The target is a bacterial protein containing a DUF2188 domain. The site in question spans helices, strands and loops, and mixes many charged side chains with aromatic and aliphatic ones.

Target sequence: MPWNKNDYPDAMKNLNKEVKEKAIEIANSLVEDGYEEGRAIPIAIDEAEKIGNTKNDEIYQLINQNDQWAIKKEGAERASKTFETKEEALKYGDELLAKKQIQLKVYKKDGALERTKKYSEK

The binder is a nanobody, which starts as: EVQLVESGGGLVQAGGFLRLSCELRGSTLDDDAMAWFRQAPGKEREFVAGMRRRPHYGEFVKGRFTISRDNAKSTVYLQMSSLKPEDTAIYFCARSVHYLDPRTEENYDYWGRGTQVTVSS

This is the structural model for those sequences.
């Protein structure tokens, strides 16, 4: 892990805190994956800014299928994960929403939309 | 429609080997992270191997498995050797469209249906 919040590339100095922290995470991952630092840094900045510019663009669904609760990305064939209870699925969905900055459409057991949760920086 | 199709699972005796394949349909691999996870009955799904450029392996692999990819065929492979009964599980292929840690389950956006691997003693 070459970088952290106290020791990061100069190219990241003017990024806001949220974008900078994400860029550091991505840059470290790319270096571990064999990218040269000079390539990893600009990729990480672009990706972190892209995530920030596309907040709430990705939609995941929390649905009941086959008497289980599933988290599924809209447009995917398969659920990402299934759970026995809605409470478990909501916990996972809330973590996913925070990490990927996405929307979570929560459905009732009968298939009706209950609510849509959106990423908020607070 | 993006689809991941696993193949190559089956029944094998301990000490044996298998090669799993996962074909990505409806898109191209590019620089995407691809991974294998496994789930044994009654257990949580766990990371087996993943890569974008450099392979990463779960601790339990201990050199027995090799992940590789062929971008021209939009396919990722898991070469499994020295198989043990503990390796019995459903093996899932997963794909992430984000530049995030390839070892973390939550970073994967697309998942296959899985292929069963059964290792008998």
């Amino acid at each position: 892990m070459p970088w952290n919040k106290n020791d990061y590339p100069d190219a990241m100095k003017n990024l806001n805190k949220e974008v900078k922290e994400k860029a550091i995470e991505i840059a470290n991952s790319l270096v571990e994956d064999g990218y040269e630092e000079g390539r990893a840094i600009p990729i990480a900045i672009d990706e972190a800014e892209k995530i920030g510019n596309t907040k709430n663009d990705e939609i995941y669904q929390l649905i009941n299928q086959n008497d289980q609760w599933a988290i599924k990305k809209e447009g995917a064939e398969r659920a990402s994960k299934t759970f026995e209870t809605k409470e478990e699925a909501l916990k996972y969905g809330d973590e996913l929403l925070a990490k990927k900055q996405i929307q979570l459409k929560v459905y009732k057991k009968d298939g009706a939309l209950e609510r849509t949760k959106k990423y908020s920086e607070k | 429609e993006v689809q991941l199709v696993e193949s190559g699972g089956g029944l094998v005796q301990a000490g044996g080997f298998l090669r799993l394949s996962c074909e990505l349909r409806g898109s191209t691999l590019d620089d995407d992270a691809m991974a294998w996870f496994r789930q044994a009955p009654g257990k949580e799904r766990e990371f087996v191997a993943g890569m974008r450029r450099r392979p990463h392996y779960g601790e339990f692999v201990k050199g027995r498995f090799t992940i590789s990819r062929d971008n021209a065929k939009s396919t990722v492979y898991l070469q499994m050797s020295s198989l043990k009964p503990e390796d019995t599980a459903i093996y899932f292929c997963a794909r992430s469209v984000h530049y995030l840690d390839p070892r973390t389950e939550e970073n994967y956006d697309y998942w296959g249906r899985g292929t069963q691997v059964t290792v008998s003693s």

Residues are numbered sequentially along each chain, not by an antibody scheme. All structures and binding outcomes here are computed, and none has been measured. Each candidate carries a mutation in the parent sequence, the best design so far, and is compared with it.

## Position 53 in CDR2

What happens when the binder's charge is reversed by Arg53Glu? The candidate is predicted to bind more weakly. Arg53 lies against the target's Asp33 and Tyr35, and its backbone hydrogen-bonds to Asp33, while the mutant yields no reliable complex. Glutamate might ease repulsion from the target's nearby Arg39, but placing an acid beside Asp33 probably costs more.

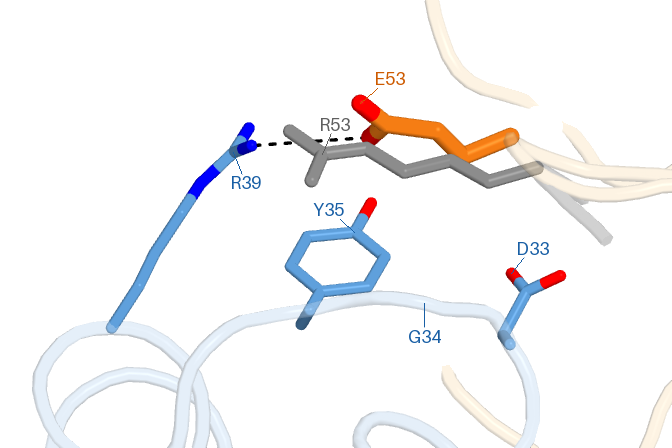
Arg53Glu near the target's Asp33, Tyr35 and Arg39, with the old side chain gray, the new one orange and target residues blue. In every panel, a dashed line is a polar contact in that particular model; the description keeps to bonds found in a majority of the models.

## Position 29 in CDR1

Does the larger, aromatic side chain of Leu29Phe matter? Predicted binding is unchanged. Neither residue makes lasting contact with the target, so the ring appears to have nothing to offer the interface.

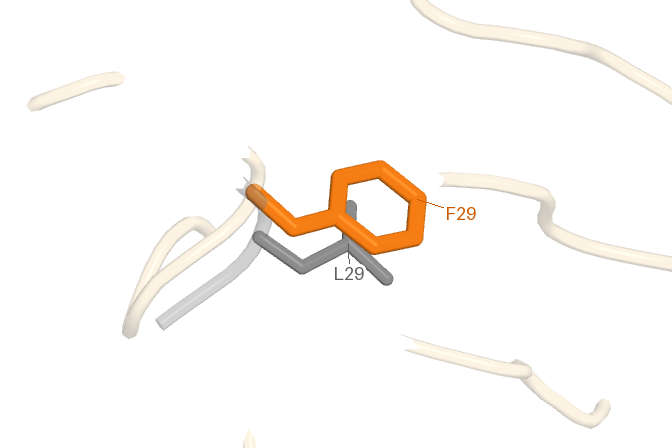
Leu29Phe, with no target residue close enough to be drawn.

## Position 52 in CDR2

What does trimming a side chain with Arg52Ala do? It is predicted to weaken binding. Arg52 forms a salt bridge with the target's Asp33 and rests against Asp33 and Tyr35. Alanine has neither the charge nor the reach for this, which may be why its binding mode becomes uncertain.

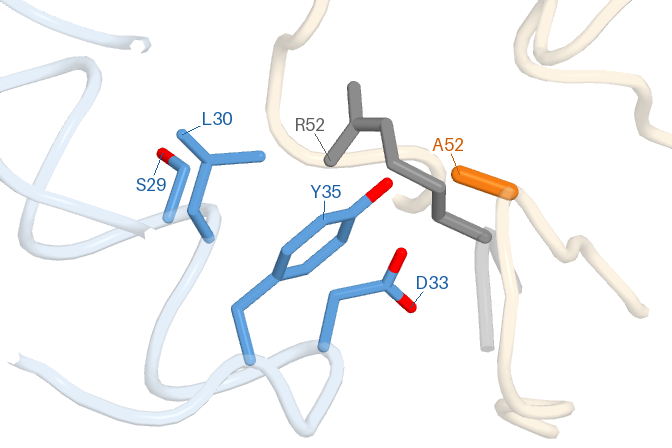
Arg52Ala beside the target's Ser29, Leu30, Asp33 and Tyr35.

## Position 107 in CDR3

How does Asn107Asp, an amide turned into an acid, fare? Predicted affinity decreases. Asn107 only grazes the target's Lys100, and although aspartate might seem a good partner for lysine, the mutant cannot be placed with confidence. The contacts do not explain this loss.

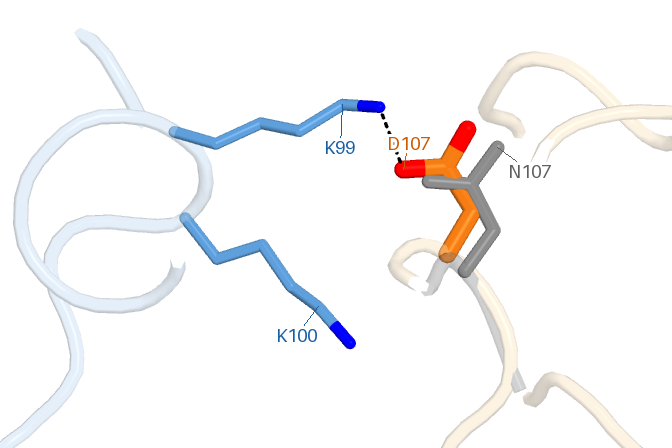
Asn107Asp near the target's Lys99 and Lys100.

## Position 97 in CDR3

What comes of the extra carbon in Val97Leu? The mutation is predicted to be neutral. Val97 just brushes the target's Lys73, and leucine has no consistent target contact, so little seems to be at stake.

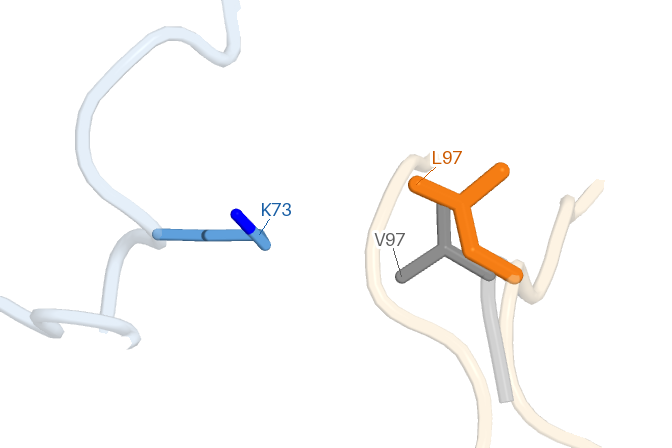
Val97Leu near the target's Lys73.

## Position 105 in CDR3

What follows when Glu105Thr removes a negative charge? Predicted binding is reduced. Glu105 makes a salt bridge with the target's Lys81, which short, uncharged threonine cannot do. The mutant has no dependable placement, suggesting that this pairing helps hold the loop on the target.

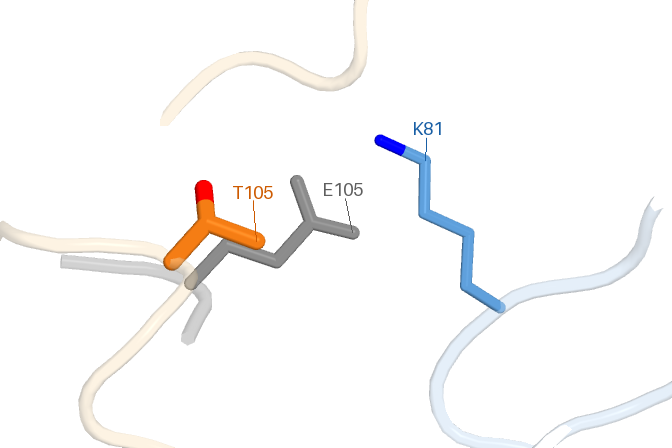
Glu105Thr beside the target's Lys81.

## Position 99 in CDR3

What if a ring becomes a flexible chain, as in Tyr99Met? Predicted affinity stays about the same. Tyr99 nestles against the target's Leu30, Ile43 and Glu47, whereas methionine keeps only Glu47. The ring and its wider packing therefore seem dispensable.

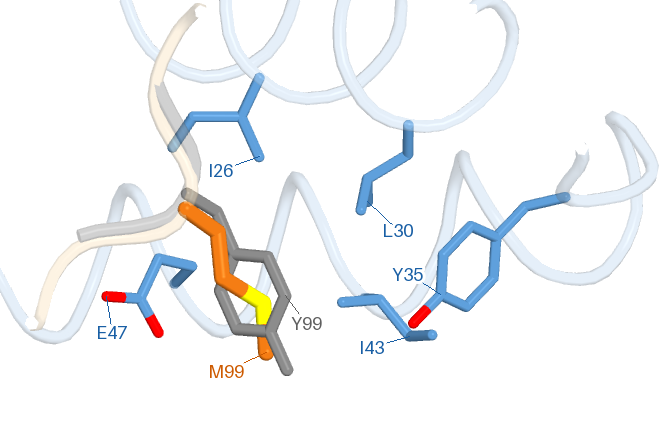
Tyr99Met among the target's Leu30, Ile43 and Glu47.

## Position 110 in CDR3

How does the interface take Tyr110Leu? The mutation is predicted to be deleterious. Tyr110 lies on the target's Lys73 and Ala76, and with leucine no convincing complex emerges. A flat aromatic ring can cover a lysine's hydrocarbon stem, and branched leucine may be a poor substitute.

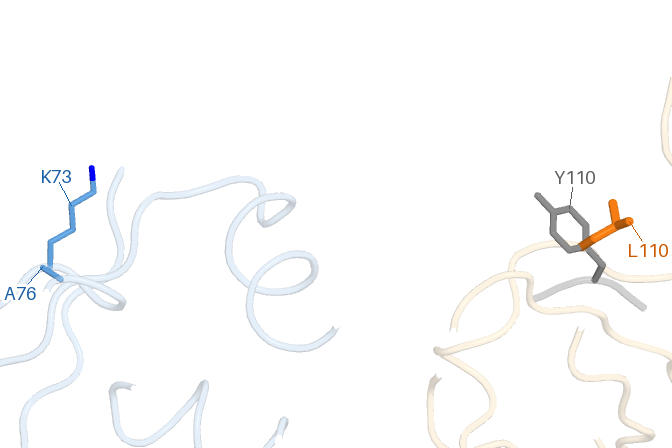
Tyr110Leu beside the target's Lys73 and Ala76.

## Another residue at position 99

What about a small, branched side chain, with Tyr99Val? This candidate is predicted to bind more weakly. Tyrosine's contacts with the target's Leu30, Ile43 and Glu47 give way to an uncertain arrangement. Since methionine is tolerated, the likely problem is reach, as valine is hydrophobic but short.

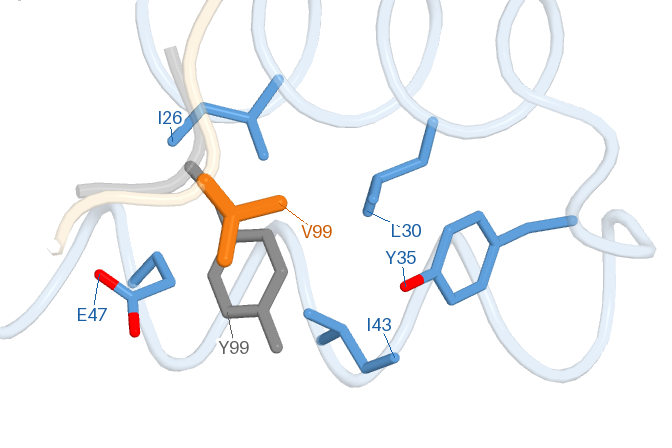
Tyr99Val among the target's Leu30, Ile43 and Glu47.

## Position 54 in CDR2

Does swapping one basic residue for another, Arg54Lys, register? Predicted binding is essentially unchanged. Lysine retains the backbone hydrogen bond to the target's Asp33 and the packing against it, but drops arginine's hydrogen bond to the Glu32 backbone. Elsewhere, the binder's Glu44 loses its salt bridge with the target's Lys81. Neither loss seems decisive, and the parent sequence stays.

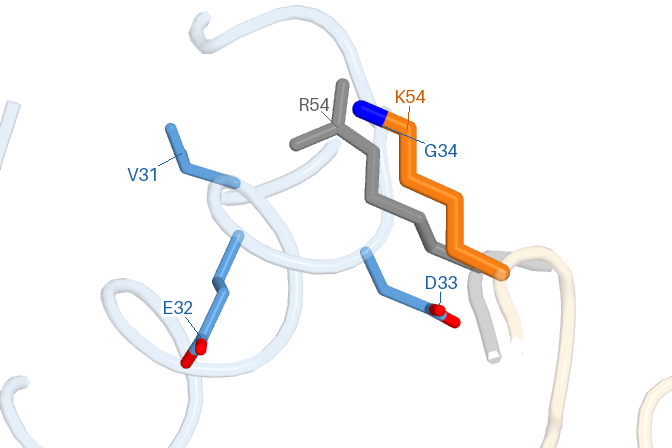
Arg54Lys beside the target's Glu32, Asp33 and Gly34.

## Another residue at position 54

And what does Arg54His do? It is predicted to weaken binding. Where arginine engages the target's Glu32 and Asp33, histidine leaves the binding mode unresolved. Arginine and lysine are both long and positive, so this acidic spot may disfavor a shorter, mostly neutral ring.

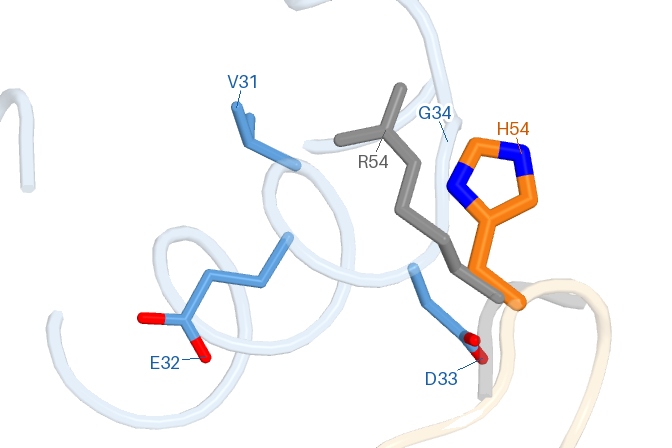
Arg54His beside the target's Glu32, Asp33 and Gly34.

## Returning to position 52

What happens when Arg52Tyr keeps bulk but removes charge? Predicted affinity decreases. Tyrosine cannot reproduce the salt bridge with the target's Asp33, and no reliable complex is found. With alanine also unfavorable, arginine's charge probably matters more than merely filling the space by Asp33 and Tyr35.

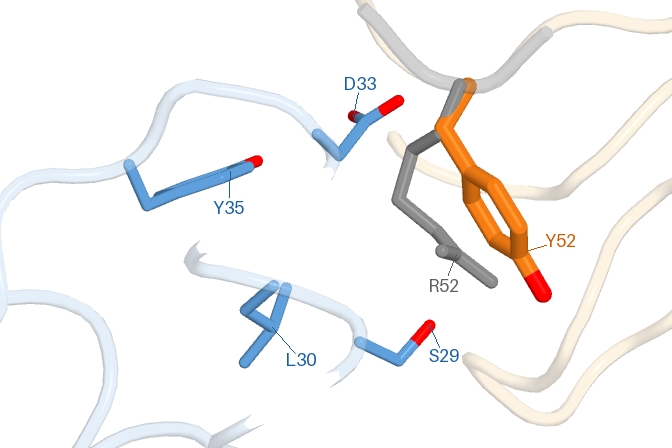
Arg52Tyr beside the target's Ser29, Leu30, Asp33 and Tyr35.

## Position 106 in CDR3

What is the effect of trading an acid for a hydrocarbon in Glu106Leu? The candidate is predicted to bind far more tightly. Glu106 rests only on the target's Tyr92, whereas leucine extends across Tyr92, Glu95 and Leu96. The binder's neighboring Glu105 also gains a hydrogen bond to Tyr92. Leucine probably suits this partly hydrophobic helix face, and it removes a negative charge near Glu95. This candidate becomes the parent sequence.

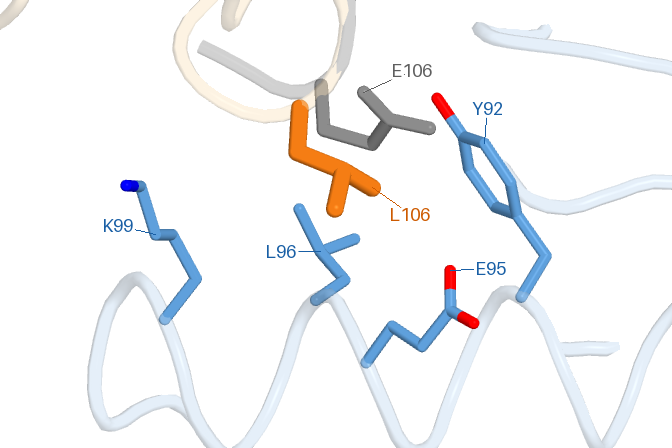
Glu106Leu beside the target's Tyr92, Glu95 and Leu96.

## Returning to position 99

How does a positive charge fare here, with Tyr99Lys? Predicted binding is improved. Lysine lies along the target's Ile43 and Glu47 and gives up tyrosine's contact with Leu30, while the binder's Arg54 loses its hydrogen bond to the Glu32 backbone. Lysine has the reach that valine lacks, and its charge may complement Glu47, although no salt bridge appears. The mutation joins Glu106Leu in the parent sequence.

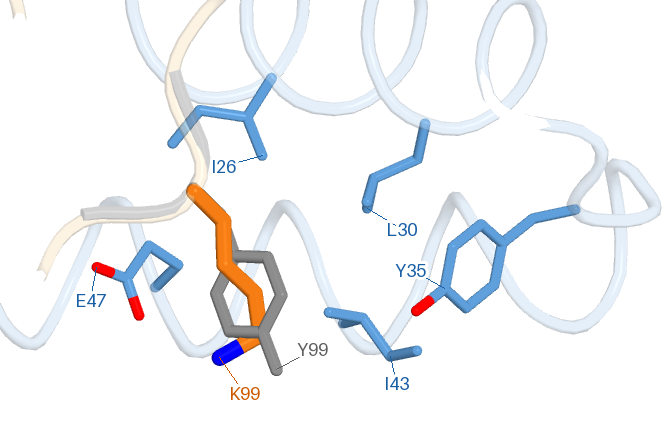
Tyr99Lys among the target's Leu30, Ile43 and Glu47.

## Position 56 in CDR2

What does a nonpolar side chain bring in His56Leu? It is predicted to strengthen binding. Both residues sit against the target's Glu32, so the local contact does not explain the gain, but other contacts shift. The binder's Arg52 gains a hydrogen bond to the target's Ser29, and its Leu100 and Asp101 engage Glu25, by packing and a backbone hydrogen bond respectively. Asp101 also escapes the like charge of Glu32, while the binder's His98 loses hydrogen bonds to Glu47 and Glu58. The benefit may come from this resettling, and the mutation is carried forward.

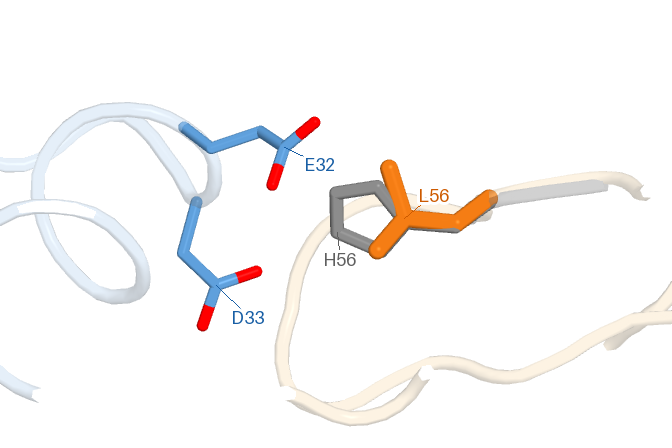
His56Leu beside the target's Glu32 and Asp33.

## Position 109 in CDR3

Asp109 sits near both an acid and a base on the target, so what does Asp109Ser do? Predicted binding is reduced. Serine avoids repulsion from the target's Glu58 and touches Lys73, but the salt bridge with Lys100 becomes a plain hydrogen bond. The charge pairing seems worth more than the relief, and aspartate stays.

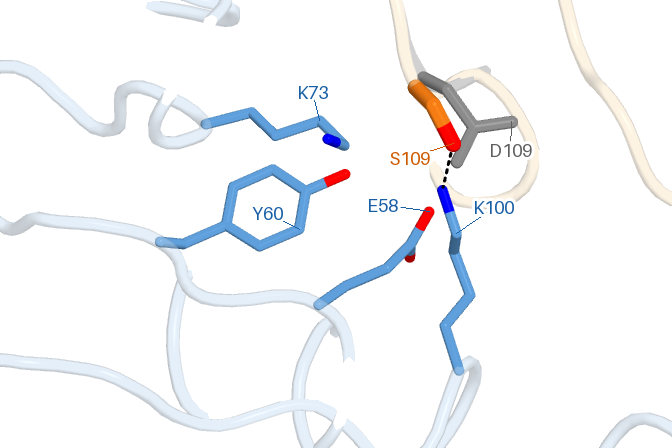
Asp109Ser among the target's Glu58, Tyr60, Lys73 and Lys100.

## Returning to position 54

How does Arg54Lys behave in the current parent sequence? It is again predicted to be neutral. Lysine preserves the backbone hydrogen bond and packing with the target's Asp33, losing only the contact with Gly34. Either long, basic residue appears to serve, and arginine is retained.

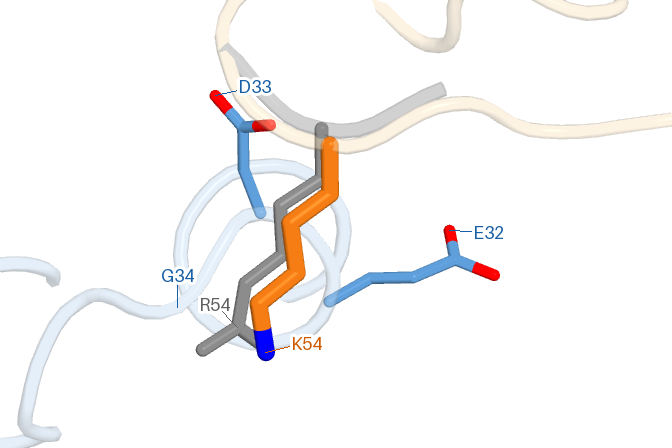
Arg54Lys beside the target's Glu32, Asp33 and Gly34.

## What this target wants

The best design combines His56Leu, Tyr99Lys and Glu106Leu. It is predicted to bind far more tightly than the starting nanobody, and its interface is modelled with confidence.

Its sequence is: EVQLVESGGGLVQAGGFLRLSCELRGSTLDDDAMAWFRQAPGKEREFVAGMRRRPLYGEFVKGRFTISRDNAKSTVYLQMSSLKPEDTAIYFCARSVHKLDPRTELNYDYWGRGTQVTVSS

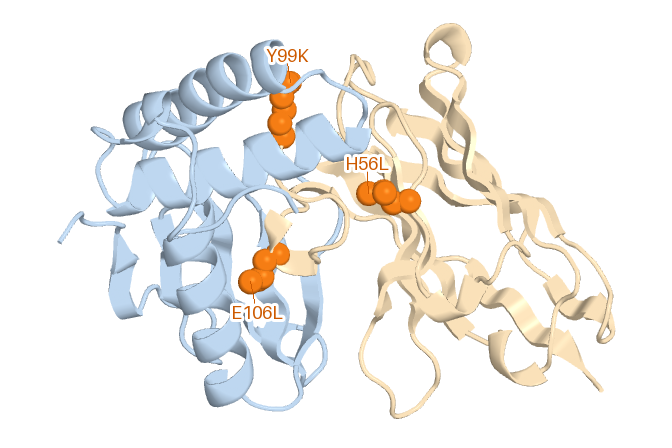
The final complex, with the target pale blue, the binder pale orange and the side chains that differ from the start as orange spheres.

In CDR2, the predictions favor positive charge around the target's Asp33: arginine at binder positions 52 and 53, and arginine or lysine at 54. They also prefer leucine to histidine at 56, beside the target's Glu32.

In CDR3, the largest predicted gain comes from leucine at 106, against the target's Tyr92, Glu95 and Leu96. Position 99 favors a side chain long enough to reach Glu47, with lysine the best of those tried. The predictions also favor keeping the binder's Glu105 and Asp109, paired with the target's Lys81 and Lys100, and its Tyr110 over Lys73 and Ala76. The substitutions tried at 29 and 97 make little difference.

The changes to avoid, by these predictions, are removing the positive charges at 52 to 54, neutralizing 105 or 109, placing an acid at 106 or 107, shortening 99 to valine, and replacing the ring at 110 with leucine.